Nanobody design against a Cellvibrio ABM domain

The target is an ABM domain-containing protein from an unclassified Cellvibrio, and the sequence used may be just one domain of it. The site is a largely hydrophobic patch formed by helical residues, neighboring loops and some strand residues. Nothing here has been tested at the bench: all structures and effects on binding are computed.

Target sequence: MAITRINNFEAKVGSEQKLYEFLQSVISVVKNCPGCIGCQLLRSTENSANLVIVEQWDSIEAHRNAASAIPPEQLKAAYDFFATPPSGSYYTE

Starting nanobody (VHH) sequence: QVQLQESGGGLVQAGGSLRLSCAVSGIDIRMSFLYWYRQAPGKQRELVAIIYIFGLEIYADSAKGRFTISRDNTKNTVYLQMDNLKPEDTAVYYCNAWYKGRDYWGQGTQVTVSS

Numbering is sequential along each chain and follows no antibody scheme. Each trial makes one or two swaps in the parent, the best binder so far, and is compared with it.

The first trial is K100A, in the binder's CDR3, where the lysine rests against target Y79. Computed binding is essentially unchanged, and the starting design remains the parent. Alanine still touches Y79, which suggests that the lysine's length and charge add little.

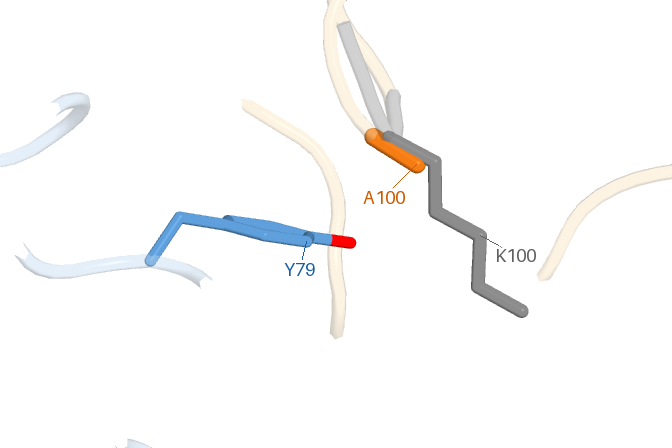
K100A beside target Y79, with the old side chain in gray, the new one in orange and target residues in blue. In every panel, a dashed line is a polar contact in that particular model; the text counts only contacts that most of the models share.

K100H replaces the same lysine, next to target Y79, with a small aromatic ring. Computed binding again holds level, so the swap is not kept. Histidine meets Y79 too, and binder M31 picks up target T84, to no evident benefit.

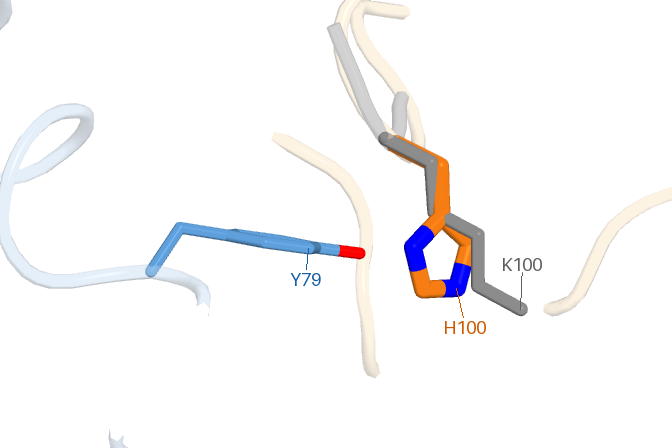
K100H with target Y79.

F54I and L56I come together in CDR2. Binder F54 lies against target L75, F82 and P86, while binder L56 touches target A67. Computed binding goes up, and this design becomes the parent. I54 keeps L75 and P86, trades F82 for F9, and forms backbone hydrogen bonds with target R5 and G88. I56 adds target H63, and binder E57 forms a salt bridge with target R64. The loop seems to settle closer to the target's strands, though neither swap can be credited alone.

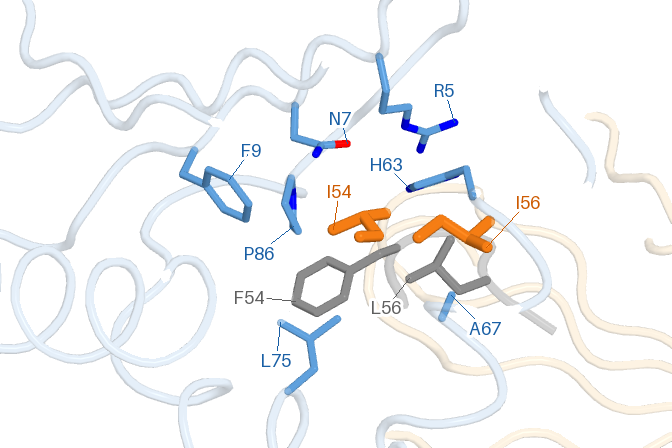
F54I and L56I among target R5, N7, F9, H63, A67, L75 and P86.

E57W and W98D alter the binder glutamate that pairs with target R64 and the CDR3 tryptophan that lies on target K76 and Y79. Computed binding goes down sharply, and both are dropped. The model cannot place this variant with confidence. Aspartate might seem a good partner for K76, but it offers none of tryptophan's broad packing surface, and W57 cannot form the salt bridge. Either loss could be responsible.

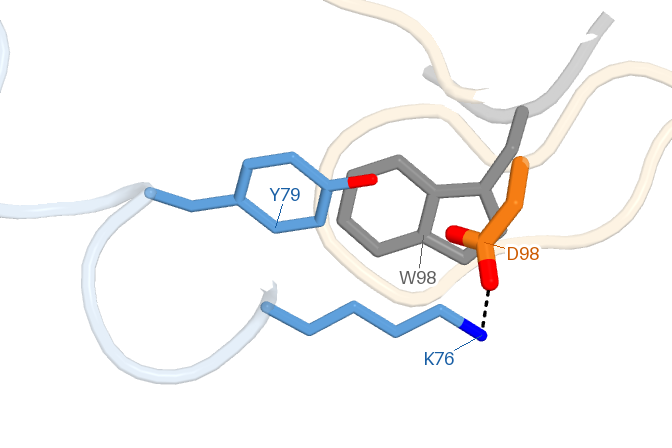
W98D with target K76 and Y79.

Next come I53L and I54S. Binder I53 packs against target L75, Y79 and P86, and binder I54 sits among target F9, L75 and P86. The result is a large fall in computed binding, and the parent stays. No reliable pose emerges. Leucine is a conservative change, so the likelier cause is the small, polar serine in a hydrophobic pocket.

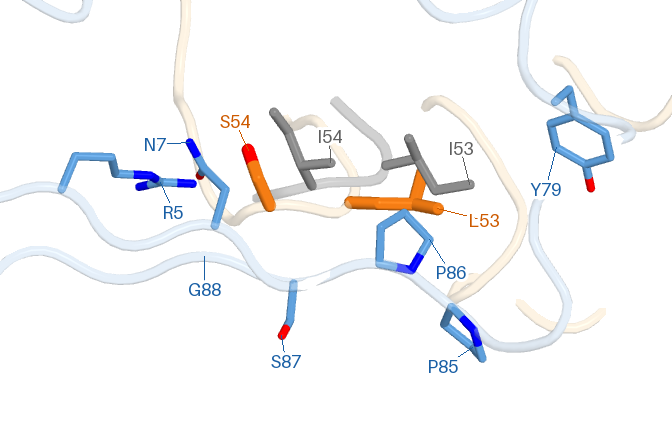
I53L and I54S laid onto the parent's pose, with target R5, N7, Y79, P85, P86, S87 and G88.

Y52E changes a CDR2 tyrosine that hydrogen-bonds to the backbone of target I70 and touches target P72. Computed binding goes up, and the swap is carried forward. Glutamate keeps the P72 contact without the hydrogen bond, while binder I54 gains target S87. These contacts do not readily explain the gain. Removing a bulky ring may let the loop sit more comfortably.

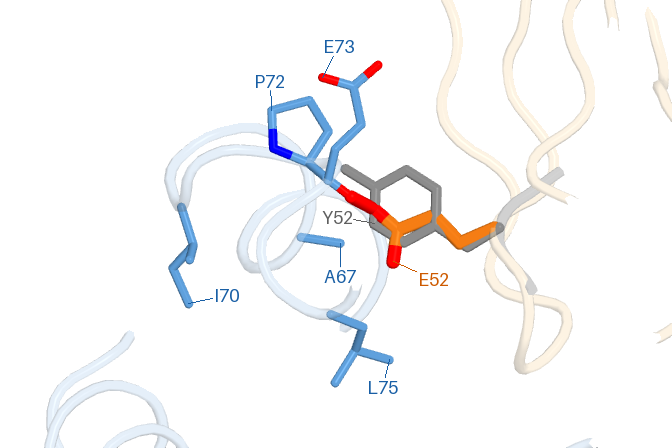
Y52E near target A67, I70, P72, E73 and L75.

I53L is now paired with I54F, which restores the starting phenylalanine. In the parent, binder I53 touches target L75, Y79 and P86. Binder I54 touches target N7, F9, L75, P86 and S87 and has backbone hydrogen bonds to target R5 and G88. Up goes computed binding, making this the new parent.

L53 now lies on target Y79, F82 and P86, and F54 on target F9, L75, F82 and P86. Binder M31 reaches target T84, and binder E52 reaches target L75. The backbone bonds at 54 disappear, as do the salt bridge of binder E57 and the contacts of binder I56 with target H63 and binder I58 with target A67. Fuller packing around F82 plausibly outweighs these losses. The result also points to serine as the problem in the earlier pair.

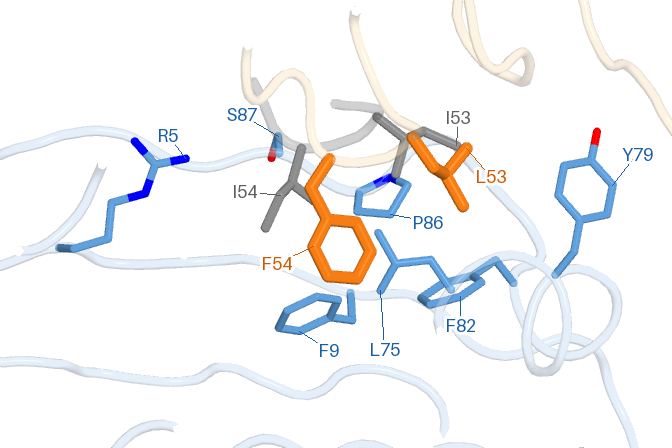
I53L and I54F among target R5, F9, L75, Y79, F82, P86 and S87.

L53A shortens the binder leucine that lies against target Y79, F82 and P86. Computed binding goes down steeply, and leucine is retained. The predicted pose becomes too uncertain to read contacts from. Because this is a lone swap, it is good evidence that the position needs hydrophobic bulk, presumably to fill the space between those rings.

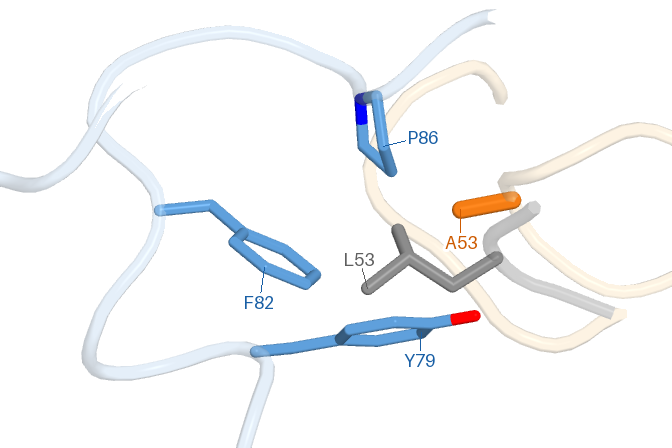
L53A with target Y79, F82 and P86.

I56D puts an acid in place of the binder isoleucine touching target A67 and S68. Computed binding goes down, so the parent is unchanged. Aspartate keeps only A67, which binder I58 now also touches. It finds no charged partner, and the cost of partly shielding a carboxylate from water may explain the drop.

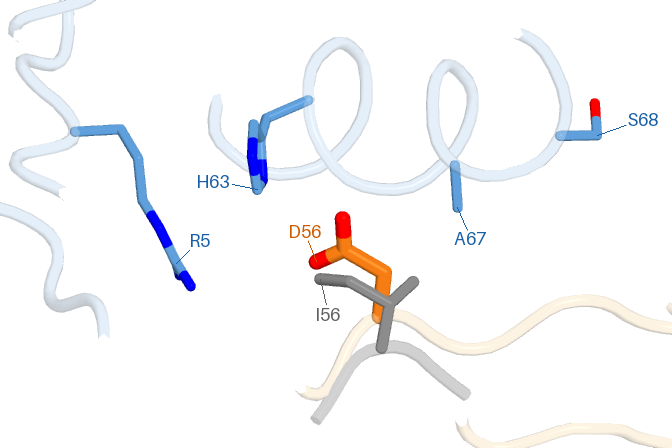
I56D near target R5, H63, A67 and S68.

F54W and W98Y exchange aromatics at two places: binder F54, in the pocket of target F9, L75, F82 and P86, and binder W98, on target K76 and Y79. Computed binding goes down a long way, and neither swap is kept. W54 touches the same residues, but Y98 loses Y79 and binder F33 loses target P72. New contacts from binder I56 to target H63 and binder I58 to target A67 do not compensate. A crowded pocket, thinner cover over Y79, or both could be at fault.

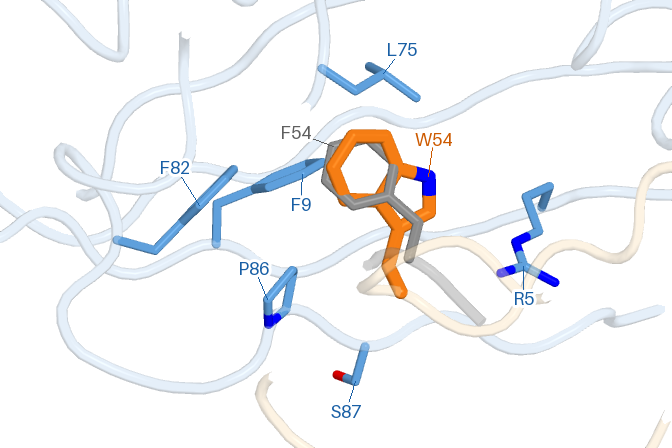
F54W among target R5, F9, L75, F82, P86 and S87.

Y35M and I56H replace the CDR1 tyrosine that hydrogen-bonds to target K76 and the CDR2 isoleucine on target A67 and S68. There is no clear shift in computed binding, and the parent stands. M35 has no lasting contact with the target, while H56 touches target H63 and A67. Binder I50 gains target P72, and binder I58 gains target A67. Either the hydrogen bond is worth little or the added packing offsets its loss.

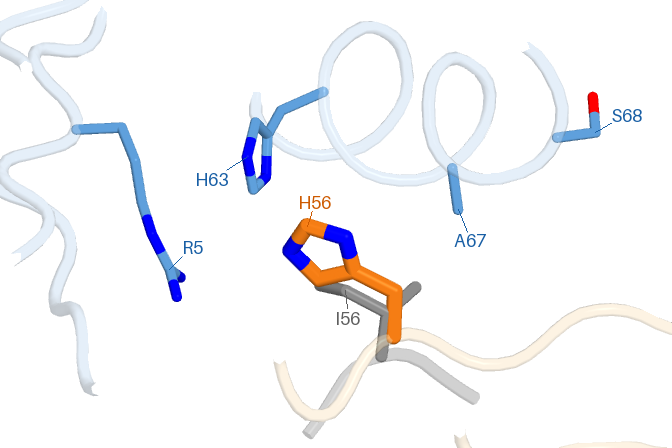
I56H near target R5, H63, A67 and S68.

F54Y adds a hydroxyl to the binder ring that sits among target F9, L75, F82 and P86. It comes with E57I, at a binder position that now only grazes target S68. With this pair computed binding goes down heavily, and both are discarded. Y54 keeps L75 and P86 but loses F9 and F82, and I57 makes no consistent contact. The hydroxyl probably suits the hydrophobic pocket poorly, although a contribution from E57I cannot be excluded.

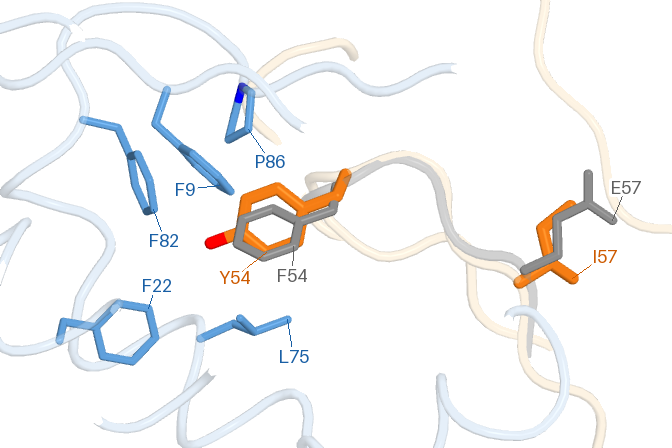
F54Y and E57I with target F9, F22, L75, F82 and P86.

Y35R brings a positive charge to the binder position that hydrogen-bonds to target K76. It sends computed binding far down and is not adopted. The arginine lies close to the lysine's like charge. Binder F54 shifts from target F82 toward N7 and S87, and binder M31 loses target T84. Since methionine is tolerated here alongside I56H, repulsion is a likelier cause than the missing hydrogen bond.

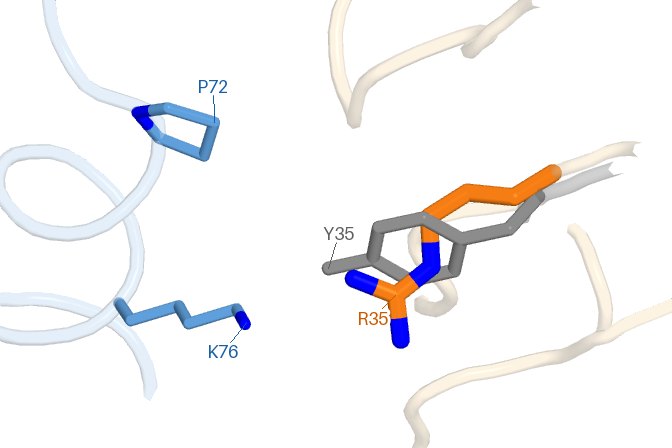
Y35R with target P72 and K76.

I50L and K100I change a CDR2 residue that just brushes target P72 and the CDR3 lysine on target Y79. Computed binding goes down, leaving the parent in place. L50 now packs against P72 and I100 keeps Y79, but binder F54 loses target F82. Position 100 accepts alanine and histidine in the starting design, so I50L may be what disturbs CDR2, though the pair does not settle this.

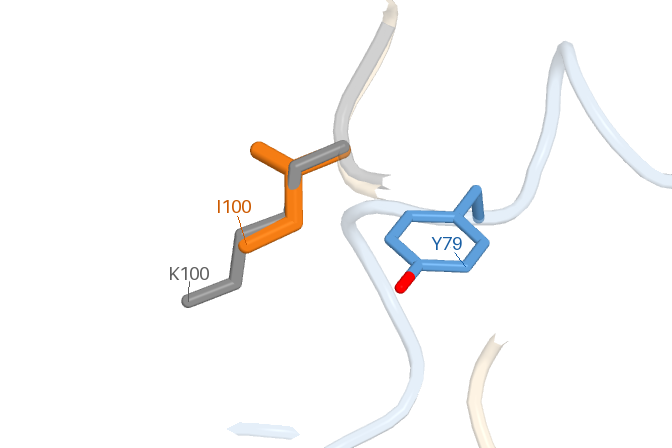
K100I with target Y79.

I50V and W98I shrink both the binder isoleucine at the edge of target P72 and the binder tryptophan on target K76 and Y79. A steep drop in computed binding follows, and the swaps are set aside. The model gives no trustworthy placement. Every variant lacking W98 fares much worse, which suggests its large ring matters, but each also carries a second swap.

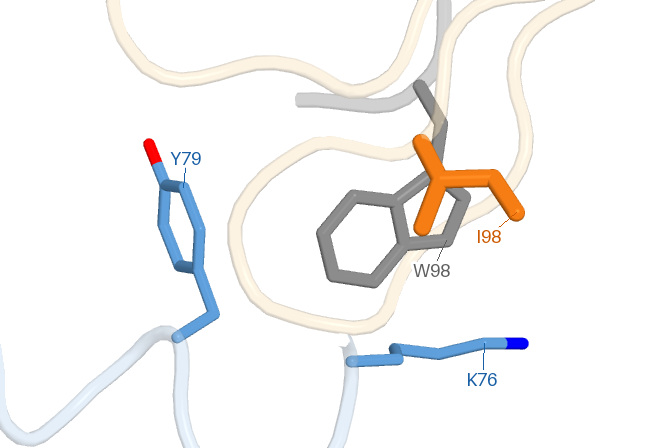
W98I with target K76 and Y79.

Y99L replaces a CDR3 tyrosine that only skims target Y79. Computed binding goes down, and tyrosine stays. Leucine makes the same marginal contact, while binder F54 loses target F82. The local contacts offer no explanation, so Y99 may act indirectly, perhaps by supporting the shape of its loop.

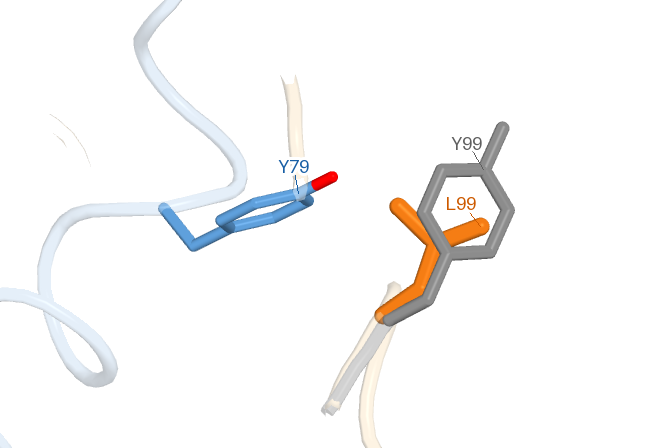
Y99L with target Y79.

The best design overall is the parent produced by I53L and I54F. It differs from the start by Y52E, I53L and L56I, with position 54 back at phenylalanine. Its computed binding is far above that of the start, and its interface is predicted with confidence.

Final nanobody sequence: QVQLQESGGGLVQAGGSLRLSCAVSGIDIRMSFLYWYRQAPGKQRELVAIIELFGIEIYADSAKGRFTISRDNTKNTVYLQMDNLKPEDTAVYYCNAWYKGRDYWGQGTQVTVSS

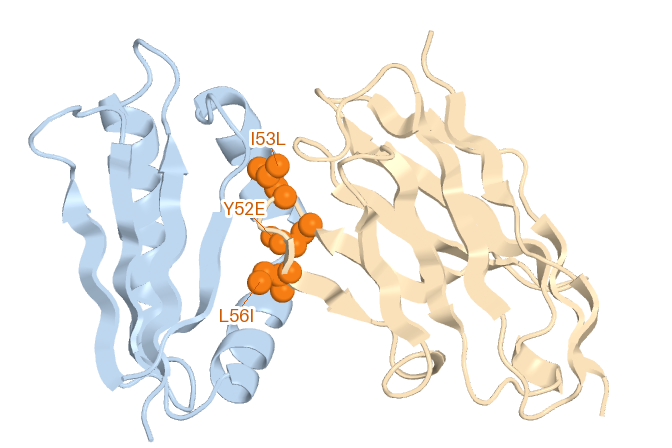
The whole final complex, with the target in pale blue, the binder in pale orange and side chains that differ from the start as orange spheres.

For this target, the predictions favor a hydrophobic CDR2 tip, with binder L53 against target Y79, F82 and P86 and binder F54 among target F9, L75, F82 and P86. Isoleucine is also workable at both positions. They favor keeping binder W98 across target K76 and Y79, with Y99 beside it. In CDR1, binder R30, M31 and F33 cover target P85, Y79 and the helix around L75, though none is tested by a swap.

Around that core, the predictions prefer glutamate to tyrosine at binder position 52 and uncharged side chains at 35 and 56, while 100 appears fairly tolerant. They argue against alanine at 53, an acid at 56 and a positive charge at 35, next to target K76. On the less certain evidence of paired swaps, they also discourage serine, tyrosine or tryptophan at binder position 54, replacing I50, and anything smaller than tryptophan at 98.